Biochemist: The target is a bacterial YCII-related domain-containing protein, and the binder is a nanobody.

Target: MPRWIALFTDAPEMLEIRQQHGNAHLAYLDANRDKILIGGGLRPEPGMPFVGGLWVLDVESREEAVMLVESDPYYRPEFRRYELLVWGKAINRPVTL

Starting nanobody, numbered sequentially rather than by an antibody scheme: ELQLVESGGGLVQAGGSLTVSCAASGFTEDVYFQGWSRQAPGKERELVAGITINGRILYADTVKGRFTISRDNAKNTLYLQMNSLKPEDTAMYYCARLRVSAASFRGVYLYWGQGTQVTVSG

Predicted complex (target, then binder):
């Protein structure tokens, strides 16, 4: 069963938005945990600032993914770009993160 | 060659102050982020303070109000003034620069200094 990923690319202004809206964002991810299976920030290395994010989505369509992305308290179209791609595990083995 | 060299670390008593410096050479362009990160033994390196390309200054909550980041453009040097130091601030402190291409994060270039040790006793 295919899943989607959302790959986020952030402008530097998102660093301030992350600080201002962090709690609301985490609440949003938790409220949608049945569909946003994994959500996380991307850093080039530990100790570097966030430059984007990655979600793994269990949704039926690209349009459903768009609605989830754009309803996030973090979402600012001027500062956060995203790509939506169909994704699947190469090996059918259970994983806990 | 692009280099970042930290200095100014040392041993200081709790409640004391210390300033660490980062001299940069070979950098000729604006960067997405420049700042300070620290790593205590057995812990992940963590962002402490930074200045974004837009001039915004950011601090980790754990140092906000105690640490001040500043920059001397004439000397191409970044400073971290650390006041009211706590034993929890003990770590290797690293200067960092991050450049991203305008097109995407795929053109990410990372630069770290060698680190300078800050040890807070008491």
């Amino acid at each position: 069963m295919p899943r989607w990923i959302a790959l986020f690319t952030d402008a530097p202004e998102m660093l301030e938005i992350r600080q201002q809206h962090g709690n609301a964002h985490l609440a949003y991810l938790d409220a949608n945990r049945d569909k946003i299976l994994i959500g996380g920030g991307l850093r080039p290395e530990p100790g570097m600032p966030f430059v984007g994010g990655l979600w793994v989505l269990d949704v039926e369509s690209r349009e459903e993914a768009v609605m989830l992305v754009e309803s996030d308290p973090y979402y600012r179209p001027e500062f956060r770009r995203y790509e939506l791609l169909v994704w699947g595990k190469a090996i059918n083995r259970p994983v806990t993160l | 060659e692009l280099q970042l060299v930290e200095s100014g670390g040392g041993l200081v008593q709790a409640g004391g102050s210390l300033t660490v410096s980062c001299a940069a050479s070979g950098f000729t362009e604006d960067v997405y982020f420049q700042g300070w990160s620290r790593q205590a033994p057995g812990k992940e390196r963590e962002l402490v303070a930074g200045i974004t390309i837009n001039g915004r200054i950011l601090y980790a909550d754990t140092v906000k109000g105690r640490f001040t980041i500043s920059r001397d453009n004439a000397k191409n040097t970044l400073y971290l003034q650390m006041n009211s130091l706590k034993p929890e601030d003990t770590a290797m402190y690293y200067c960092a620069r991050l450049r991203v291409s305008a097109a995407s994060f795929r053109g990410v270039y990372l630069y770290w200094g060698q680190g300078t040790q800050v040890t807070v006793s008491g």

What does the site look like?

Structural biologist: It centers on the target's R43 to F50 loop, with neighboring strand residues such as L7 and V51 and a helical stretch from P12 to Q19. The structures and binding effects I describe may be plausible, but all are computed, not measured.

Biochemist: I need a binder at least as good as the starting one. Does T52I/F105Y clear that bar?

Structural biologist: Yes, it is predicted to surpass it, and becomes the working design. In CDR2, T52 only grazes target P12 and L15, whereas the more hydrophobic I52 rests on target P49. In CDR3, F105 skims target L7, F8, T9 and V51, while Y105 lies against target E83. The whole nanobody shifts, so neither substitution can take sole credit.

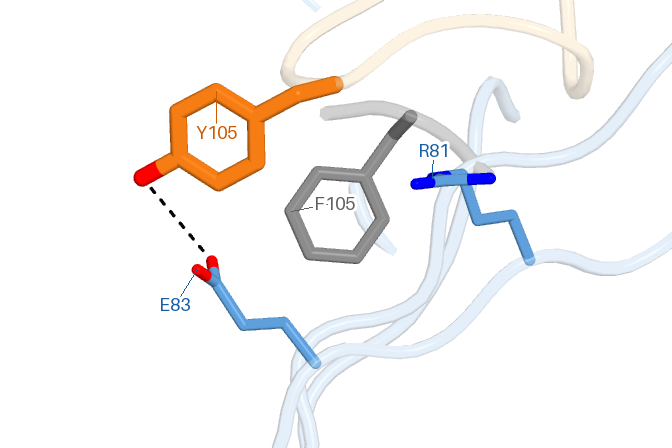
F105Y near target R81 and E83, with the old binder overlaid on the new pose, the old side chain gray, the new one orange and target residues blue. Each close-up shows one of several predicted models, with close polar atoms joined by dashes; the description keeps to bonds found in a majority of the models.

Biochemist: Assess whether adding R56K/L110V damages binding.

Structural biologist: It doesn't; predicted binding improves, and both substitutions stay. R56 has no stable partner at this point, but K56 forms a salt bridge with target E16. L110 meets target M48, while the smaller V110 fits against P44 and E45 as well. The pose moves again, and binder Y32 gains a hydrogen bond to the target's D10 backbone. Charge pairing and a closer fit to the loop may both contribute.

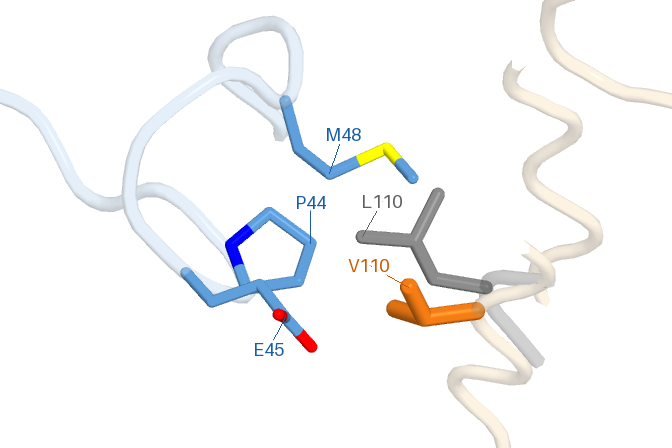
L110V beside target P44, E45 and M48, with the old binder overlaid on the new pose.

Biochemist: What is your best estimate: does Y59D/L98F strengthen, weaken or preserve binding?

Structural biologist: It weakens it greatly, by this prediction, so the working design stands. The hydrogen bond from Y59's backbone to target Q19 disappears with D59. L98 sits between target P44 and P49, whereas F98 leaves P44 and lies against M48, P49 and V51. Binder Y32 also loses its hydrogen bonds to the target backbone. The larger ring may fit the loop poorly, though either substitution could be responsible.

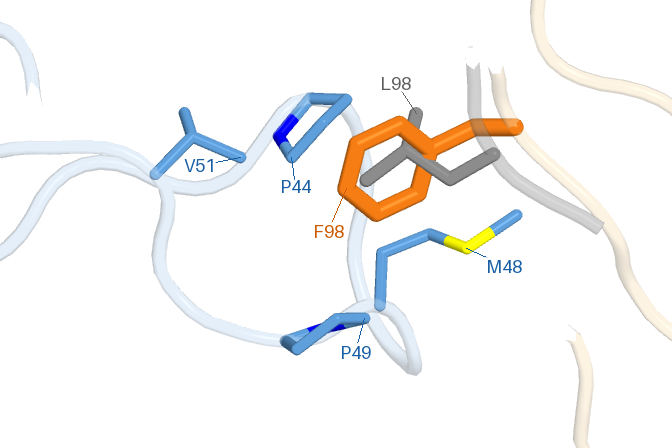
L98F among target P44, M48, P49 and V51.

Biochemist: Does A96V/Y105F/V108I weaken binding?

Structural biologist: Yes, the predicted loss is large, and none is kept. V96 touches target M48 just as alanine does. Position 105, stripped of its hydroxyl, moves from target L7 to E83, and position 108 moves from target P44 to V51. The shifted pose also costs binder Y32 and S37 their hydrogen bonds to target D10 and G47, so the damage may be spread across the interface.

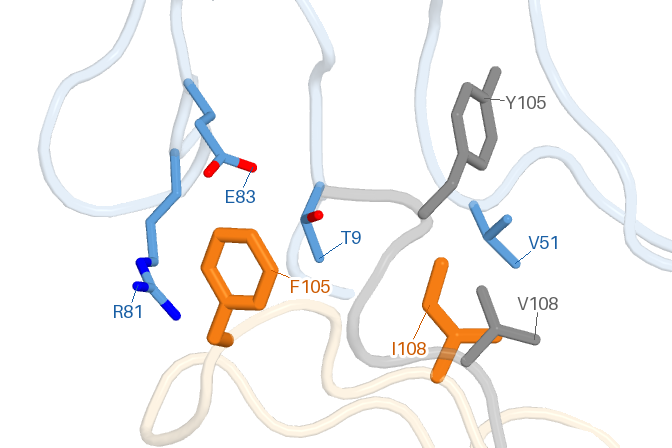
Y105F and V108I near target T9, V51, R81 and E83, with the old binder overlaid on the new pose.

Biochemist: Predict the direction in which L98R/Y111W shifts affinity.

Structural biologist: Downward; predicted affinity drops steeply, and the pair is discarded. The variant has no reliable docking arrangement, so its contacts are unknown. In the working design, Y111 only brushes target M48, while L98 contacts target P44 and P49. I suspect that a charged arginine suits those nonpolar proline rings badly.

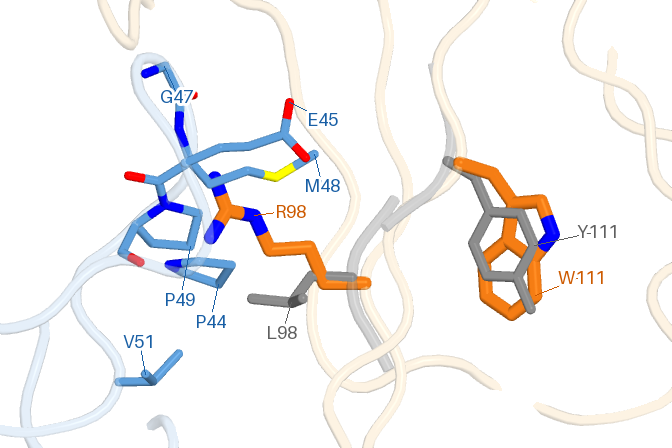
L98R and Y111W overlaid on the earlier pose, near target P44, M48 and P49.

Biochemist: If the working design acquires F33S/I52T/Y59W, which way does binding move?

Structural biologist: Far downward, the prediction says, so these are left behind. F33 covers target P49, I52 meets target P12, and Y59's backbone bonds to target Q19. The variant cannot be placed with confidence. Small polar side chains at 33 and 52 plausibly give up hydrophobic contact with both prolines, but the tryptophan's effect cannot be separated out.

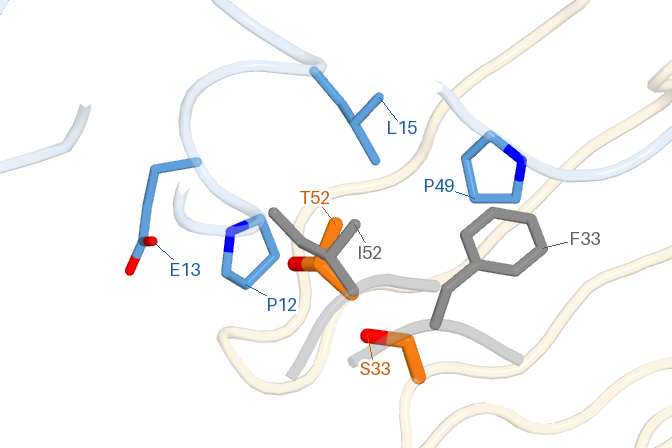
I52T and F33S overlaid on the earlier pose, near target P12, L15 and P49.

Biochemist: I need to at least match the working design. Does V31I/A102S/V108L manage that?

Structural biologist: Yes, and it is predicted to do better, so all three carry forward. Positions 31 and 102 make no lasting target contact before or after. V108 rests on target P44, while L108 only grazes P44 and V51. These contacts don't explain the gain.

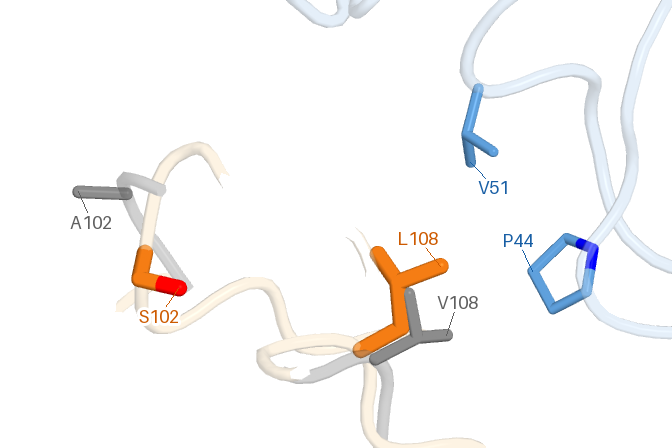
V108L and A102S, shown with target P44 and V51.

Biochemist: Assess whether F33E/Y59S/Y105R harms binding.

Structural biologist: It does; modelled binding suffers badly, and the step is rejected. By now Y105 lies against target L7, L42 and V51 and hydrogen-bonds to the F8 backbone. F33 covers target P49, and Y59 just reaches target Q19. No dependable pose emerges for the variant. Replacing two aromatic rings with charges beside nonpolar surfaces is a likely cause.

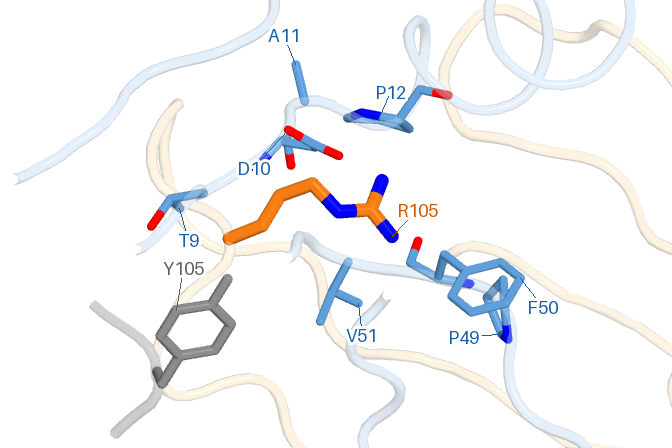
Y105R overlaid on the earlier pose, near target T9, D10, F50 and V51.

Biochemist: Would you estimate that L98I/A103N strengthens, weakens or preserves binding?

Structural biologist: It weakens predicted binding sharply, so neither stays. I98 keeps target P49 but trades P44 for M48, and N103 loses alanine's faint contact with target T9. Binder Y32 and Y105 each lose a hydrogen bond to the target backbone. Isoleucine branches closer to the main chain than leucine, so shape may matter at 98 as well as hydrophobicity.

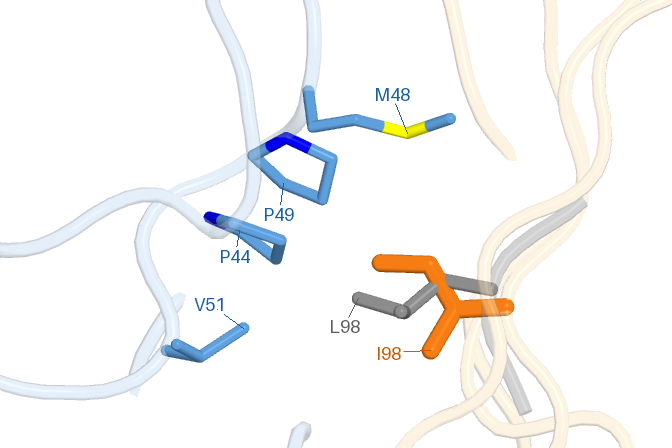
L98I among target P44, M48, P49 and V51.

Biochemist: Does F33L/V110E weaken binding?

Structural biologist: Yes, severely in the prediction, and the working design is unchanged. There is no trustworthy pose to inspect. F33L removes the ring lying on target P49, and V110E puts an acid where valine meets target P44, E45 and M48. Repulsion from target E45 and the cost of burying a charge are reasonable suspects.

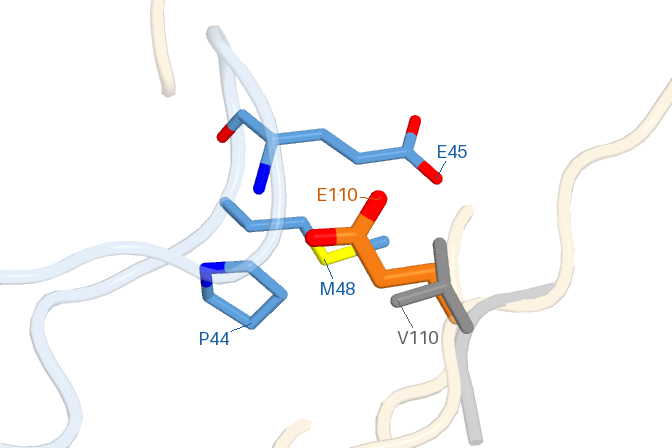
V110E overlaid on the earlier pose, beside target P44, E45 and M48.

Biochemist: Predict which way Y32L/Y105L shifts affinity.

Structural biologist: Downward; affinity is expected to drop, so the pair is not adopted. Y32, in CDR1, bonds to the backbone of target D10 and F50 and contacts A11, P12 and V51. Of these, L32 keeps only P12. L105 touches target T9 and V51, giving up L7, L42 and the bond to F8. Leucine seems to lack the reach and breadth of these tyrosines.

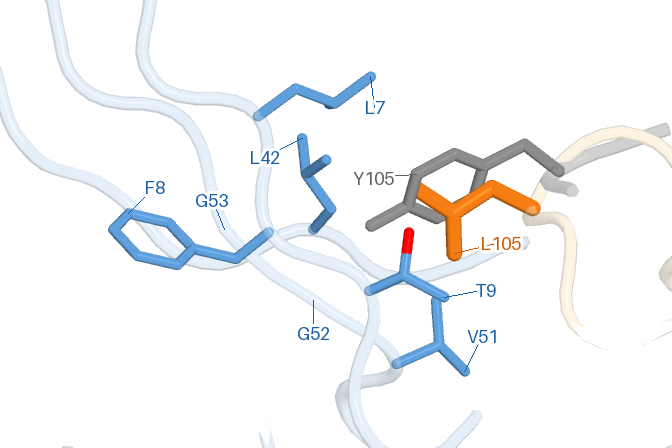
Y105L near target L7, F8, T9, L42 and V51.

Biochemist: Suppose the working design acquires E29S/I53S. Where does binding go?

Structural biologist: Upward, according to the prediction, and both join the working design. Position 29 has no steady partner either way, and position 53 skims target P12 as isoleucine or serine. Removing an acid and a little-used hydrophobic group could help, but the contacts offer no clear reason.

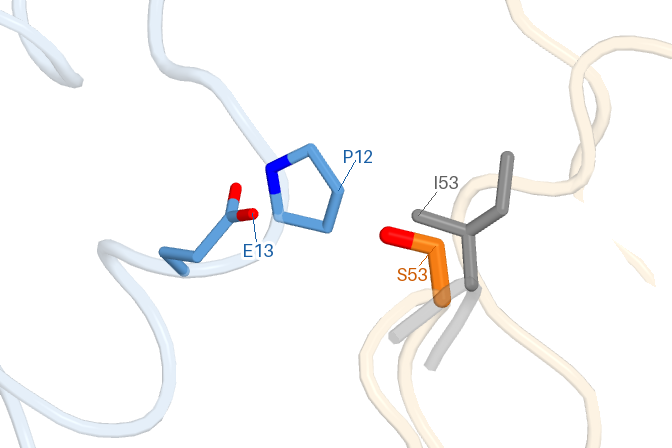
I53S beside target P12 and E13.

Biochemist: The bar is now that updated design. Does Y32L/S53D/Y111R clear it?

Structural biologist: No, it is predicted to fall far short and is set aside. L32 again retains only target P12. D53 also contacts that proline, but brings its negative charge close to target E13. Position 111 still just brushes target M48, while binder Y105 loses target L7, F8 and V51. Lost aromatic packing and charge repulsion may compound each other.

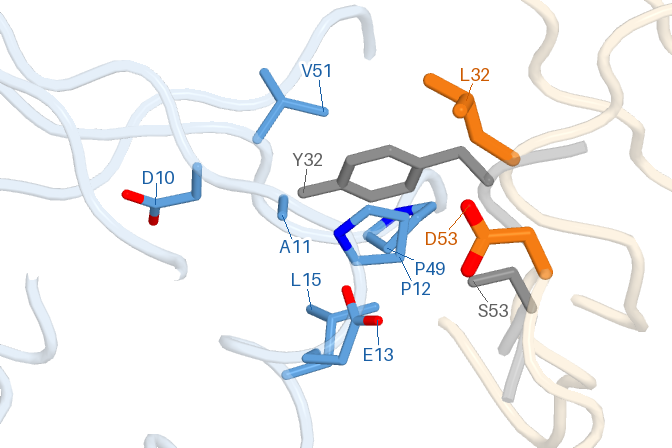
Y32L and S53D near target D10, P12, E13 and V51.

Biochemist: Assess whether Y32W/N54R damages binding.

Structural biologist: It doesn't; predicted binding is about stable, though without a gain the pair is not kept. W32 loses tyrosine's two hydrogen bonds, yet retains target A11, P12, P49 and V51 and adds L15. R54 loses asparagine's light contact with target E13, which now bonds to binder S53. This suggests that a broad aromatic surface at 32 may matter more than the hydroxyl.

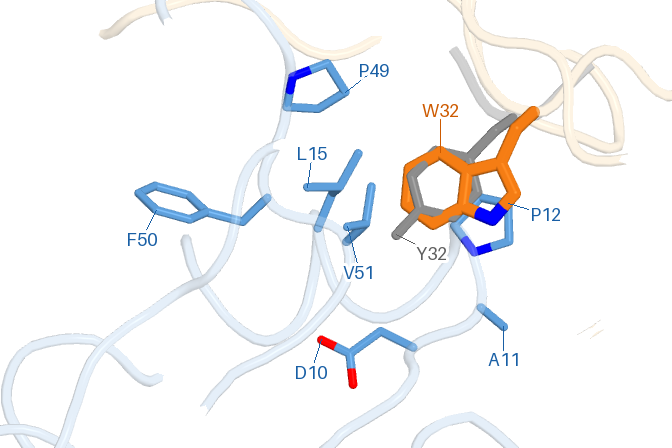
Y32W among target A11, P12, L15, P49 and V51.

Biochemist: What is your estimate for A103S/G107D: stronger, weaker or preserved binding?

Structural biologist: Roughly preserved, by this prediction, and the working design stays as it is. A103 grazes target T9 and R81, S103 grazes only R81, and position 107 has no stable contact in either form. Binder Y32 and Y105 lose their bonds to target F50 and F8, but binder R106 gains a salt bridge with target E83, and Y105 trades target L7 for A11 and P12. These changes may cancel out.

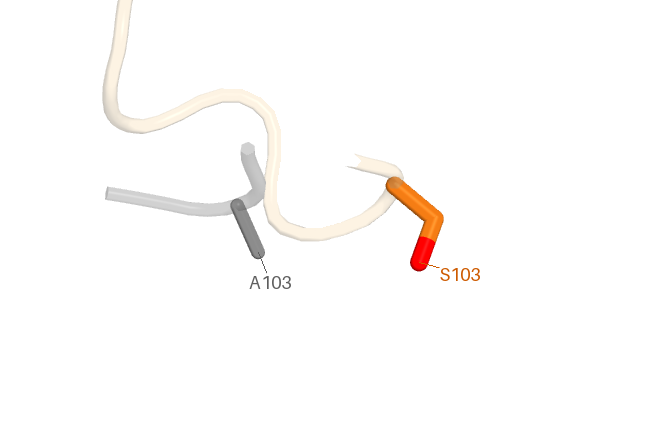
A103S, with the old binder overlaid on the new pose and no target residue near enough to draw.

Biochemist: Does L58D/L108K weaken binding?

Structural biologist: Yes, computed binding is much weaker, and both are dropped. L58 lies along target L15 and Q19, whereas D58 scarcely reaches Q19. L108 now rests on target P44; K108 keeps that contact and adds V51. Lost packing on the helix and a charge beside nonpolar residues could each be costly.

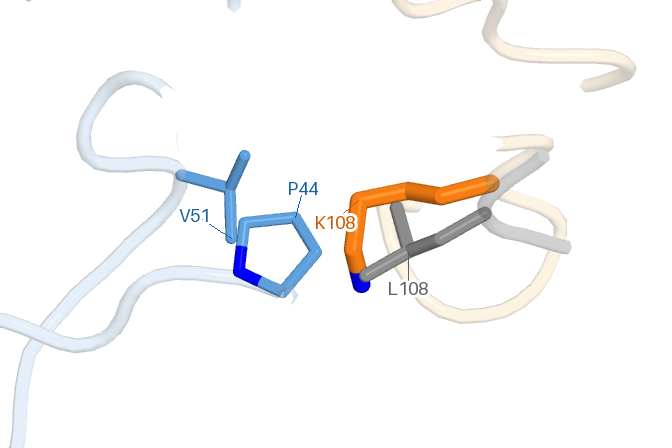
L108K beside target P44 and V51.

Biochemist: Predict the direction in which Y32E/Y105L moves affinity.

Structural biologist: Downward; predicted affinity falls, and neither is retained. E32 holds only target P12, and L105 again settles for target T9 and V51. The hydrogen bonds of both tyrosines vanish, and binder L98 loses target P44 and P49. The two rings may help seat the rest of the interface.

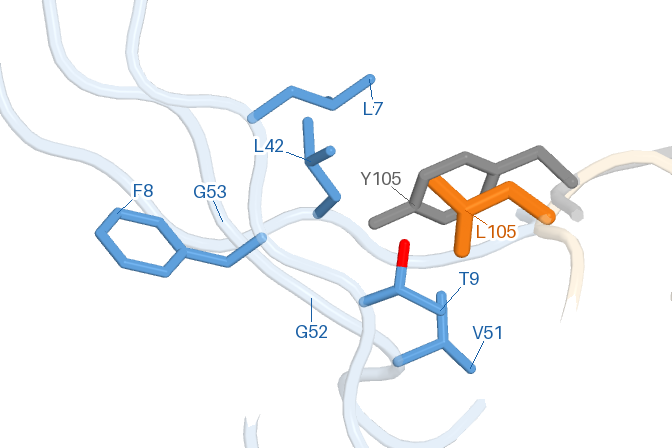
Y105L shown with target L7, F8, T9, L42 and V51.

Biochemist: Which design is best overall?

Structural biologist: The one carrying E29S/V31I/T52I/I53S/R56K/A102S/F105Y/V108L/L110V. It is predicted to bind far better than the start, with a confidently modelled interface.

Its sequence: ELQLVESGGGLVQAGGSLTVSCAASGFTSDIYFQGWSRQAPGKERELVAGIISNGKILYADTVKGRFTISRDNAKNTLYLQMNSLKPEDTAMYYCARLRVSSASYRGLYVYWGQGTQVTVSG

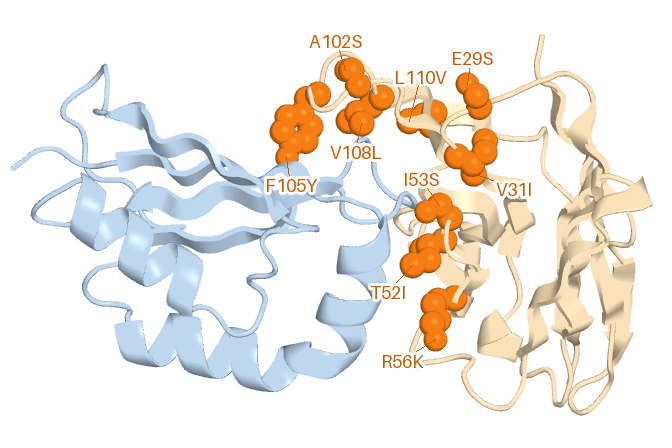
The final complex, with the target pale blue, the binder pale orange and side chains that differ from the start as orange spheres.

Biochemist: What does this target want from a binder?

Structural biologist: The predictions favor well-fitted nonpolar side chains around the target's P44 to P49 loop: phenylalanine at binder position 33, leucine at 98 and 108, and valine at 110. They favor a large aromatic at 32, and tyrosine at 105 to reach target L7, L42, V51 and the F8 backbone. Along the target helix, they favor hydrophobic binder I52 and L58, with K56 opposite target E16.

The binder's framework also grips the loop, through hydrogen bonds from S37, R45 and W112, packing by L47, and a salt bridge from E44 to target R43, though no step varies those positions.

The predictions argue against charges at binder positions 33, 58, 98, 108 and 110, an acid near target E13, reshaping L98, and removing the rings at 32 and 105. Because every step combines substitutions, each preference for a single position remains an inference.